The target is an ester cyclase from Actinomycetes, possibly a single domain of the full protein. The binder, an antibody Fv, is modelled against a largely nonpolar site formed by several loops and a helical stretch near the C-terminus. All structures and binding outcomes described here come from computation, not experiment.

Target sequence: MTANKAVVKRFHEAANSGDMAELAKTIDEVVHPDAVIRTPLPIDTTGPEALKQIWAALFAIYPDIHLTVEDVIAEGDKVVTRTTVRGTHRGEFMGVAPTGKPVTYNEMFMFRFTDGRIVETWGVVDVYAQMKQIGVLPA

Starting binder: VH: EVQLVQSGAEVKKPGSSVKVSCKASGGTFRKYSFNWVRQAPGQGLEWMGGIFLIFDIANYAQKFQGRVTITADESTSTAYMELSSLRSEDTAVYFCARGDWLSPFAFDIWGQGTMVTVSS VL: QSVLTQPPSASGTPGLRVTISCSGSSSNSENLLVNWYQHLPGTAPKLLIHSNNKRPSGVPDRFSGSKSGTSASLAISGLQSEDEADYYCAAWDSSLASLVFGGGTKLTVL

The two are predicted to dock like this:
Amino acid sequence: MTANKAVVKRFHEAANSGDMAELAKTIDEVVHPDAVIRTPLPIDTTGPEALKQIWAALFAIYPDIHLTVEDVIAEGDKVVTRTTVRGTHRGEFMGVAPTGKPVTYNEMFMFRFTDGRIVETWGVVDVYAQMKQIGVLPA
Amino acid sequence: EVQLVQSGAEVKKPGSSVKVSCKASGGTFRKYSFNWVRQAPGQGLEWMGGIFLIFDIANYAQKFQGRVTITADESTSTAYMELSSLRSEDTAVYFCARGDWLSPFAFDIWGQGTMVTVSS
Amino acid sequence: QSVLTQPPSASGTPGLRVTISCSGSSSNSENLLVNWYQHLPGTAPKLLIHSNNKRPSGVPDRFSGSKSGTSASLAISGLQSEDEADYYCAAWDSSLASLVFGGGTKLTVL
């Protein structure tokens, strides 16, 4: 396992702990302060703070969120994950009241590293599947 | 200042189509949902559908499914609504309305409305 | 399809308080997030309340919203003649993936 793969594994383990304080500590340790967090979401912060805001929102919407890392591929300074996300819709999301429904959707993320710290993230999230399951879009 | 400016009134024959434009000024166009709400004479407000630009997703009320198409052109900051197979019951004022990405169905900015009259 | 039921009319006295109700009929109406709009004929609607009880910037604090179970209310205190308008509740119905408006309440200030 490359050192960069181990950092990505550590991040996913912290996320799966369900403990925002543990995840925030891990983010501060492994994410460069100036990291570019590429997201379609209009987040006005960068680096560790941007990622913490995204995850705090995810824990509020899906308190039982769980990430199953299906594949991990590393080449050079990049690590790519293919992940299945599961949770239960228990918080307000995009103006939709919690439905109590289970949600499952796929993600792929690329993590770029410098000196063992994440300096950039890029990803694709199956938002369409997510939206259908919580009733933003028709089933 | 943020504004939504709609195209002008239209008179249409039954069976034809109408396409109403909604130009946004101010703010970042892609951060918002753009929704279409109509009001027929003597009637209440009725949601027709909307487009969610962050995710390039459009959704339509079941009543209008198959007759309405909602699109957007980011380069001109303009949303469009096209309603086909017009009937006299489609005579209404058509509003475009904006919601932000956190509350896409709470419409904080509205266009001035476009009167569409369908008559023989 | 969910129905949001409003009284077709309401009236109030200047300086006093009026409430306008909005009742849901669907099985998940208890969890809805209700928005309120003021509509003066000949103008565009204006958002007064979102997410049951939150007031956007620029809306006077004499407008308030509340929700208990399947019923939501818009309250207007210190009623003024310019408050005479149509009032609509609205909520996203996740079972239909659609925005639903109530039938509207015409408020008369006497």
């Amino acid at each position: 396992m490359t050192a960069n793969k181990a950092v990505v594994k550590r991040f996913h383990e912290a996320a799966n702990s369900g403990d925002m304080a543990e995840l925030a500590k891990t983010i501060d340790e492994v994410v460069h302060p100036d990291a570019v967090i590429r997201t379609p979401l209009p987040i006005d912060t960068t680096g560790p703070e941007a990622l913490k805001q995204i995850w705090a929102a995810l824990f509020a919407i899906y308190p039982d969120i769980h990430l199953t890392v299906e594949d991990v591929i590393a080449e050079g300074d990049k690590v790519v994950t293919r992940t299945t996300v599961r949770g239960t819709h228990r918080g307000e999301f995009m103006g939709v009241a919690p439905t109590g429904k289970p949600v499952t959707y796929n993600e792929m993320f690329m993590f770029r590293f410098t000196d063992g710290r994440i300096v950039e993230t890029w990803g694709v999230v199956d938002v369409y599947a997510q939206m259908k399951q919580i009733g933003v879009l028709p089933a | 200042e943020v504004q939504l400016v709609q195209s002008g009134a239209e008179v249409k024959k039954p069976g034809s189509s109408v396409k109403v434009s909604c130009k946004a000024s101010g703010g970042t166009f892609r951060k918002y949902s753009f929704n279409w709400v109509r009001q027929a004479p003597g009637q209440g407000l009725e949601w027709m559908g909307g487009i969610f630009l962050i995710f390039d997703i459009a959704n339509y009320a079941q009543k209008f499914q198959g007759r309405v198409t909602i699109t957007a052109d980011e380069s001109t900051s303009t949303a469009y609504m096209e309603l086909s197979s017009l009937r006299s019951e489609d005579t209404a004022v058509y509003f475009c309305a904006r919601g932000d990405w956190l509350s896409p169905f709470a419409f904080d900015i509205w266009g001035q409305g476009t009167m569409v009259t369908v008559s023989s | 399809q969910s129905v949001l039921t409003q009284p077709p009319s309401a009236s109030g006295t200047p300086g006093l308080r009026v409430t306008i109700s909005c009742s849901g009929s669907s099985s998940n109406s208890e969890n809805l997030l209700v928005n309120w709009y003021q509509h003066l004929p000949g103008t565009a609607p204006k958002l007064l309340i979102h997410s049951n009880n939150k007031r956007p910037s620029g809306v006077p604090d004499r407008f308030s919203g509340s929700k208990s179970g399947t019923s939501a209310s818009l309250a207007i205190s210190g009623l003024q003649s310019e408050d005479e308008a149509d009032y609509y509740c609205a909520a996203w119905d996740s079972s239909l993936a659609s925005l639903v408006f109530g039938g509207g309440t015409k408020l008369t200030v006497l």

Numbering is sequential along each chain. Each variant is built on and compared with the parent sequence, the best design up to that point.

Light S94D replaces a CDR-L3 serine that rests against target Gly135. Predicted binding by this variant trails far behind that of the parent sequence. No reliable complex emerges, perhaps because a carboxylate is costly to desolvate beside a mostly nonpolar loop.

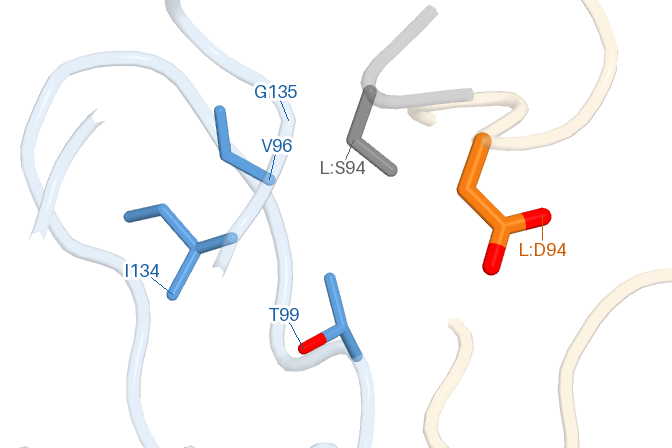
Light S94D is shown near target Ile134 and Gly135, with the old side chain gray, the new one orange and target residues blue. In every panel, a dashed line is a polar contact in that particular model; only those that persist from model to model count as bonds in the text.

Heavy L102Q alters a CDR-H3 residue whose backbone hydrogen-bonds to that of target Gly95. It leaves the modelled hold on the target tighter, and the variant becomes the parent sequence. The backbone bond persists, while heavy Phe52 loses contact with target Met131 and heavy Ile57 with target Tyr128. These contacts do not explain the gain, although glutamine may suit a solvent-exposed position better than leucine.

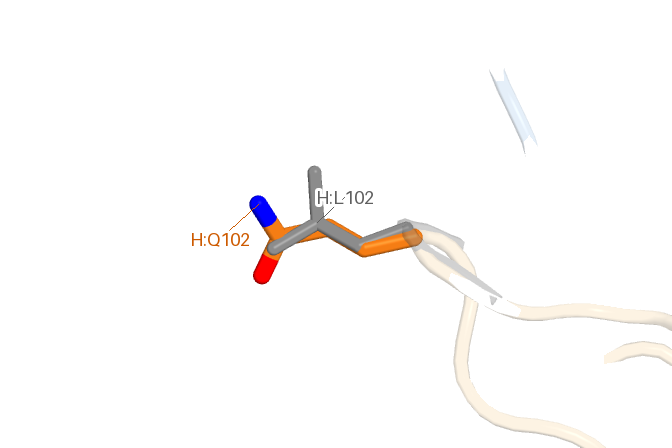
Heavy L102Q is shown with no target residue close enough to be drawn.

Heavy N59L removes a CDR-H2 amide that hydrogen-bonds to the backbone of target Val136 and contacts target Leu137. With this mutation, affinity is expected to fall. Leucine packs against both residues but cannot form the bond, suggesting that nonpolar contact is a poor substitute here.

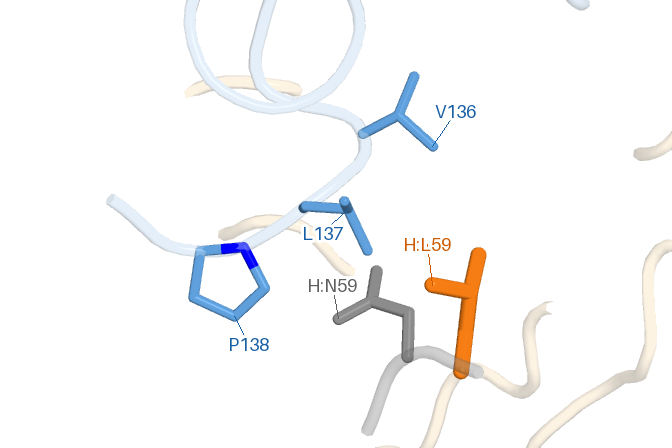
Heavy N59L is shown beside target Val136, Leu137 and Pro138.

Light N31L changes a CDR-L1 residue that only grazes target Ala97 and Pro98. The prediction rates this variant about equal to the parent sequence, which is retained. Leucine makes the same marginal contacts, so the position probably contributes little.

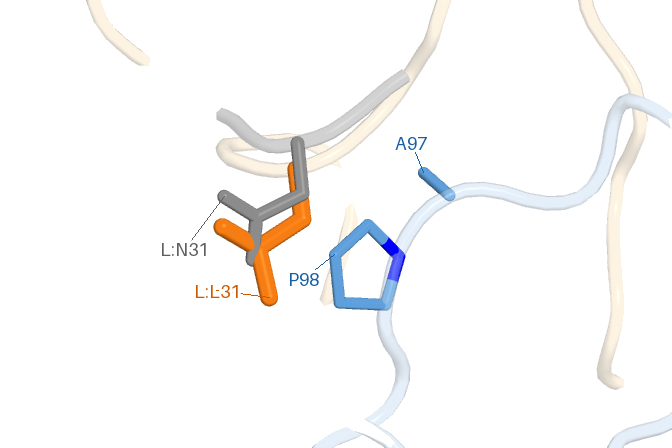
Light N31L is shown beside target Ala97 and Pro98.

Heavy F52D and heavy I57L are combined in CDR-H2, where Phe52 contacts target Met94 and Val136, and Ile57 contacts target Met131 and Leu137. According to the prediction, the pair makes the binder much worse at holding the target. No dependable pose is found. Placing a charge in this hydrophobic patch is the likelier cause, but neither mutation is tested alone.

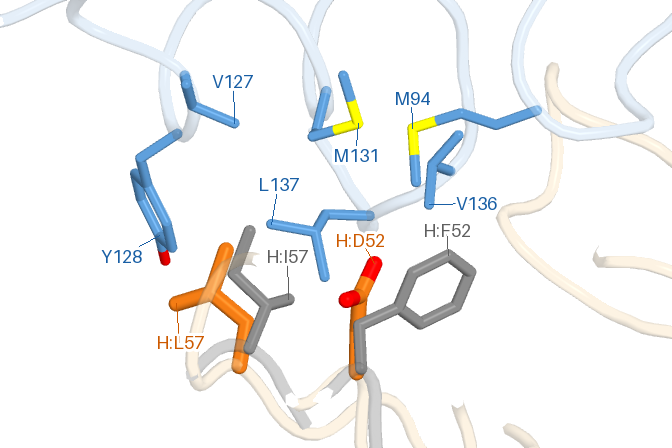
Heavy F52D and I57L are laid onto the earlier design's pose near target Met94, Met131, Val136 and Leu137.

Light L33F accompanies light W92L. Leu33 lies against target Glu92 and Ala97, while Trp92 covers target Val96 and Val136 and hydrogen-bonds to the target Gly135 backbone. With both mutations, the modelled complex is far less stable. Phe33 adds contacts with target Gly95 and Val96, and heavy Phe52 and Ile57 recover their lost contacts, but Leu92 hardly reaches the target. Losing the indole's broad surface and hydrogen bond plausibly outweighs these additions.

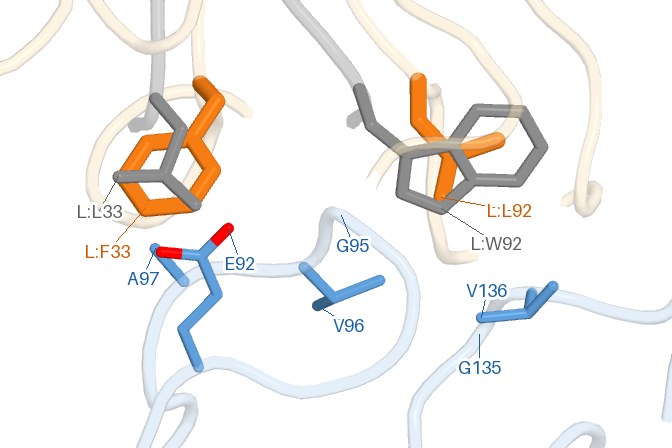
Light L33F and W92L are shown near target Glu92, Val96, Ala97, Gly135 and Val136.

Light S51T and light A97G alter a serine that brushes target Glu92 and an alanine that sits against target Leu137 and Pro138. Computed binding falls below that of the parent sequence. Thr51 remains peripheral, and Gly97 merely skims target Gly135 and Val136, although heavy Ile57 regains target Tyr128. The missing alanine methyl group may account for the decline.

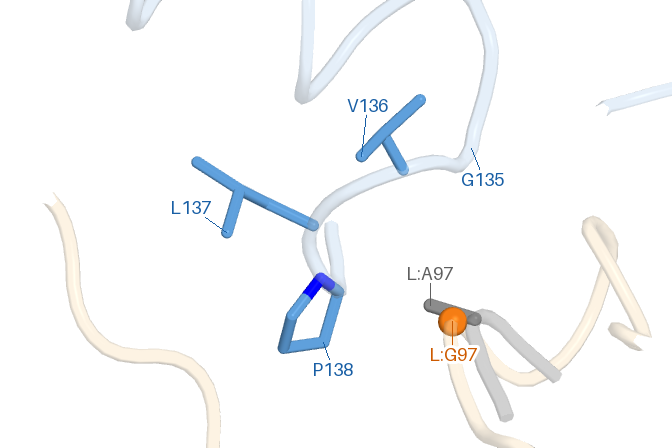
Light A97G is shown beside target Gly135, Val136, Leu137 and Pro138.

Heavy F105Y, at a residue in faint contact with target Met94, is paired with light S94D, beside target Gly135. The pair leaves the predicted hold much looser, with no credible pose. Because S94D alone has a similar effect, little can be inferred about the tyrosine.

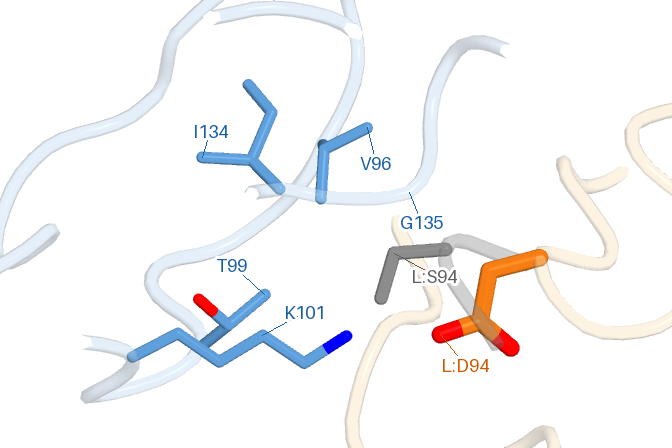
Light S94D is shown near target Val96, Thr99, Lys101 and Gly135.

Light S94I puts a branched nonpolar residue in place of the serine touching target Gly135. Expected affinity holds roughly steady, and the parent sequence stays. Ile94 contacts target Thr99 instead, while heavy Phe52 gains target Met131 and heavy Ile54 gains target Leu41. The position appears to tolerate uncharged bulk.

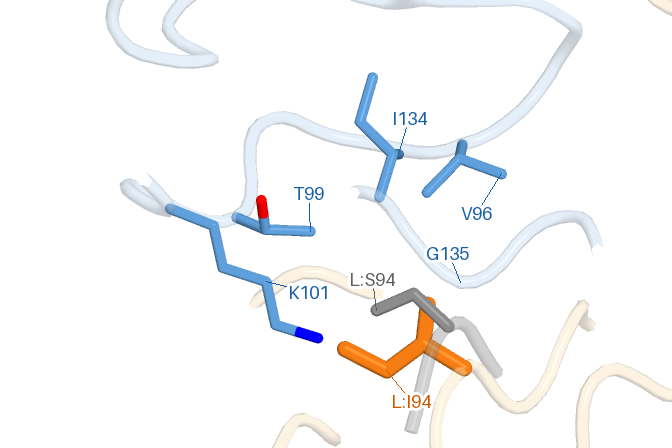
Light S94I is shown near target Thr99, Ile134 and Gly135.

Heavy F55M and light L33E replace a ring lying on target Met94 and Val127 and the leucine beside target Glu92 and Ala97. The variant is predicted to be far worse, and no pose is assigned with confidence. Glu33 could repel target Glu92, and methionine may fill the ring's space poorly, but the effects cannot be separated.

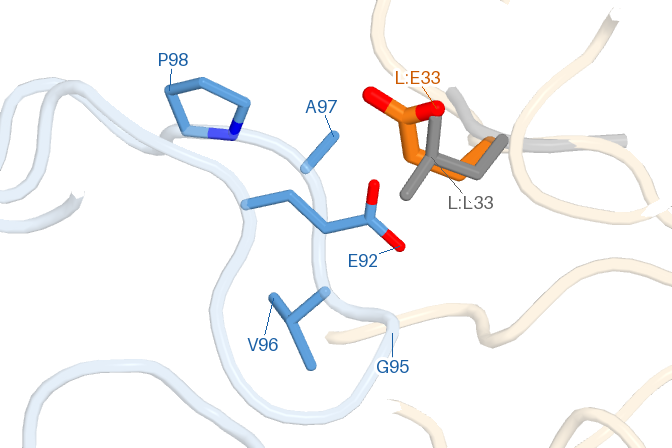
Light L33E is shown near target Glu92, Val96 and Ala97.

Light S94G removes the side chain next to target Gly135. The model finds the binder worse at holding the target. Glycine keeps only slight contact with target Gly135 and may also make CDR-L3 more flexible.

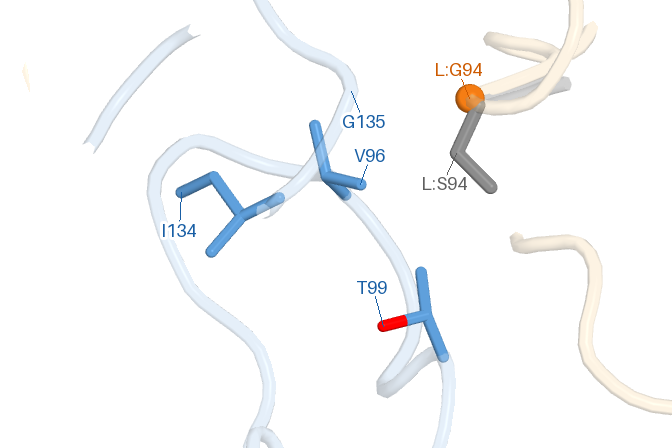
Light S94G is shown near target Ile134 and Gly135.

Light N31R, L33K and S51Y are introduced together. Leu33 contacts target Glu92 and Ala97, whereas Asn31 only brushes target Ala97 and Pro98, and Ser51 brushes target Glu92. The complex is expected to be much less stable. No reliable pose results, so the nearby acid evidently does not compensate for this combination of added positive charge and bulk.

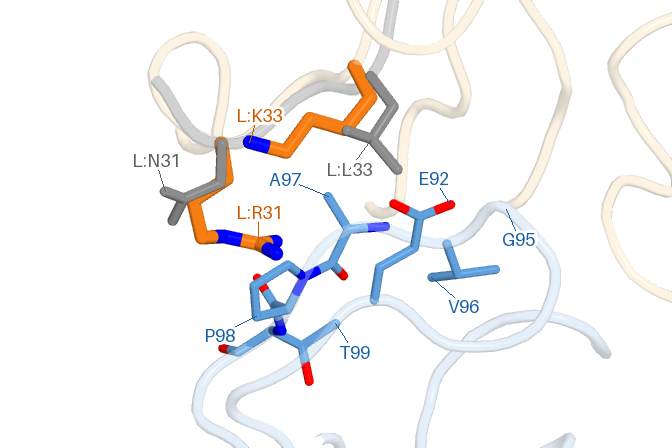
Light L33K and N31R are laid onto the earlier design's pose near target Glu92, Ala97 and Pro98.

Light L32N changes a CDR-L1 leucine at the fringe of target Ala97. Predicted binding lags far behind that of the parent sequence, and the variant has no convincing pose. So faint a contact does not explain the loss; the leucine may instead support the shape of its own loop.

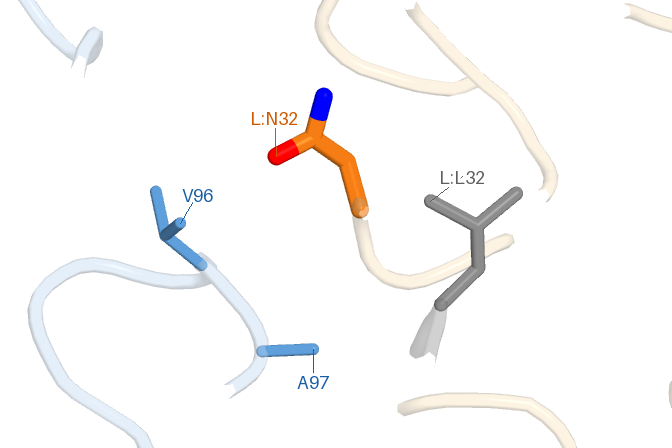
Light L32N is shown beside target Val96 and Ala97.

Heavy S33A, heavy F52I and light W92Q form one variant. Ser33 has no consistent target contact, Phe52 touches target Met94 and Val136, and Trp92 contacts target Val96 and Val136 and bonds to target Gly135. The modelled hold becomes far looser, with no dependable pose. Removing two rings that both meet target Val136 is a plausible cause.

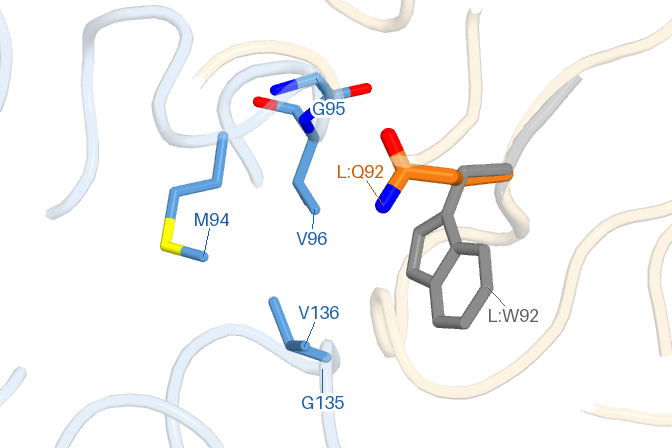
Light W92Q is laid onto the earlier design's pose near target Val96, Gly135 and Val136.

Heavy K31R, heavy F52Y and light S94V replace residues that contact target Pro42, target Met94 and Val136, and target Gly135, respectively. Affinity is predicted to rise, and all three enter the parent sequence. Arg31 adds a hydrogen bond to the target Pro42 backbone, Tyr52 keeps the ring's contacts and adds target Met131, and Val94 touches the target only lightly. Heavy Phe55, Ile57 and Phe105 also gain target Leu41, Tyr128 and Val136, respectively. The new bond and broader packing may both help, though no single mutation can be credited.

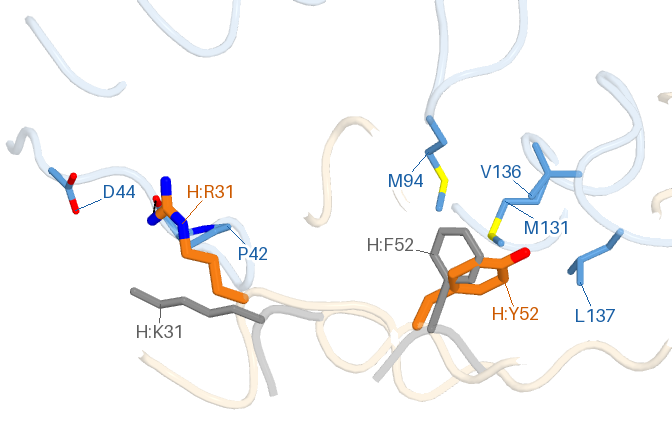
Heavy K31R and F52Y are shown near target Pro42, Asp44, Met94, Met131 and Val136.

Heavy I54T and heavy F105H alter an isoleucine that now only skims target Pro40, Leu41 and Pro42 and a ring resting on target Val136. The prediction places this variant above the parent sequence, and both mutations are carried forward. Thr54 settles against target Leu41, while His105 only grazes target Met94 and Val136. Smaller, more polar residues may suit these loosely packed positions, but their separate contributions are unknown.

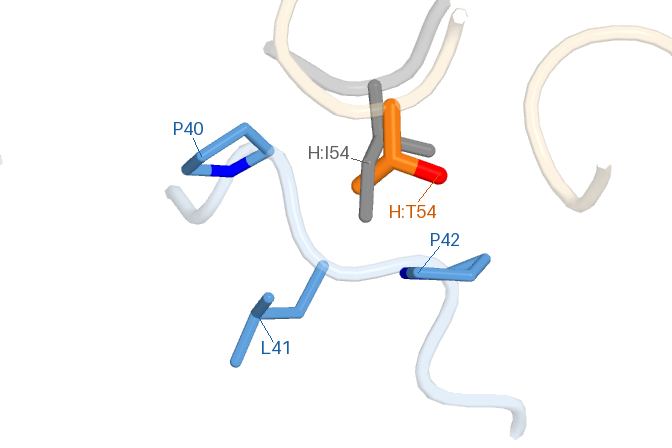
Heavy I54T is shown beside target Pro40, Leu41 and Pro42.

Heavy T54S and light A97T change the threonine on target Leu41 and the alanine on target Leu137 and Pro138. According to the prediction, the binder becomes much worse at holding the target. Ser54 loses target Leu41, while Thr97 adds target Val136. Some contacts form elsewhere, including a hydrogen bond from light Ser51 to target Glu92, but heavy Arg31 loses its backbone bond and heavy Tyr52 loses target Met131. Removing a methyl group at one position and adding bulk at the other may shift the whole pose.

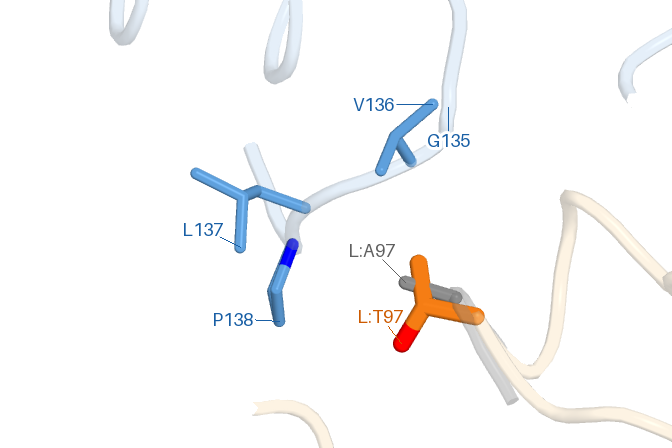
Light A97T is shown beside target Val136, Leu137 and Pro138.

The best design carries heavy K31R, F52Y, I54T, L102Q and F105H with light S94V. It is predicted to bind far better than the starting binder, through a confidently modelled interface in which heavy Arg31 also forms a salt bridge with target Asp44.

Final binder: VH: EVQLVQSGAEVKKPGSSVKVSCKASGGTFRRYSFNWVRQAPGQGLEWMGGIYLTFDIANYAQKFQGRVTITADESTSTAYMELSSLRSEDTAVYFCARGDWQSPHAFDIWGQGTMVTVSS VL: QSVLTQPPSASGTPGLRVTISCSGSSSNSENLLVNWYQHLPGTAPKLLIHSNNKRPSGVPDRFSGSKSGTSASLAISGLQSEDEADYYCAAWDVSLASLVFGGGTKLTVL

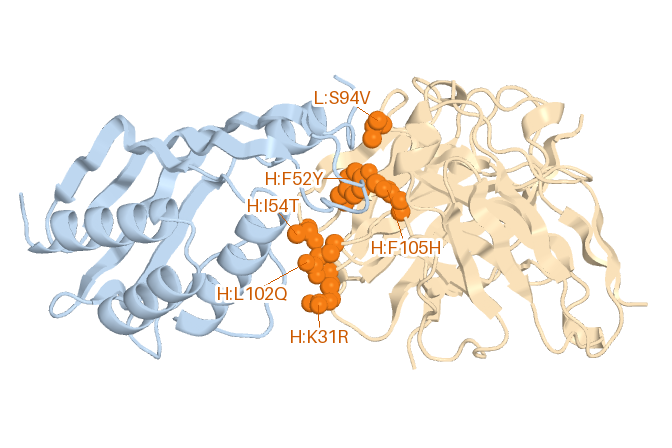
The final complex is shown with the target pale blue, the binder pale orange and the side chains that differ from the start as orange spheres.

The predictions favor a hydrophobic, largely aromatic center: heavy Tyr52, Phe55 and Ile57 over the patch around target Met94 and Met131, and light Trp92 on target Val96 and Val136. Heavy Trp101 and Pro104, never varied, cover target Leu41, Pro42 and Met94. Hydrogen bonds to the target backbone surround this center, from heavy Arg31 to Pro42, heavy Asn59 to Val136, light Trp92 to Gly135 and the heavy Gln102 backbone to Gly95.

At the edges, the predictions favor glutamine at heavy 102, threonine at heavy 54 together with histidine at heavy 105, leucines at light 32 and 33, alanine at light 97, and an uncharged residue other than glycine at light 94. They disfavor aspartate at light 94, loss of the heavy Asn59 hydrogen bond, and combinations that put charge at light 33 or remove the rings at heavy 52, heavy 55 or light 92. Preferences drawn from combined mutations remain tentative.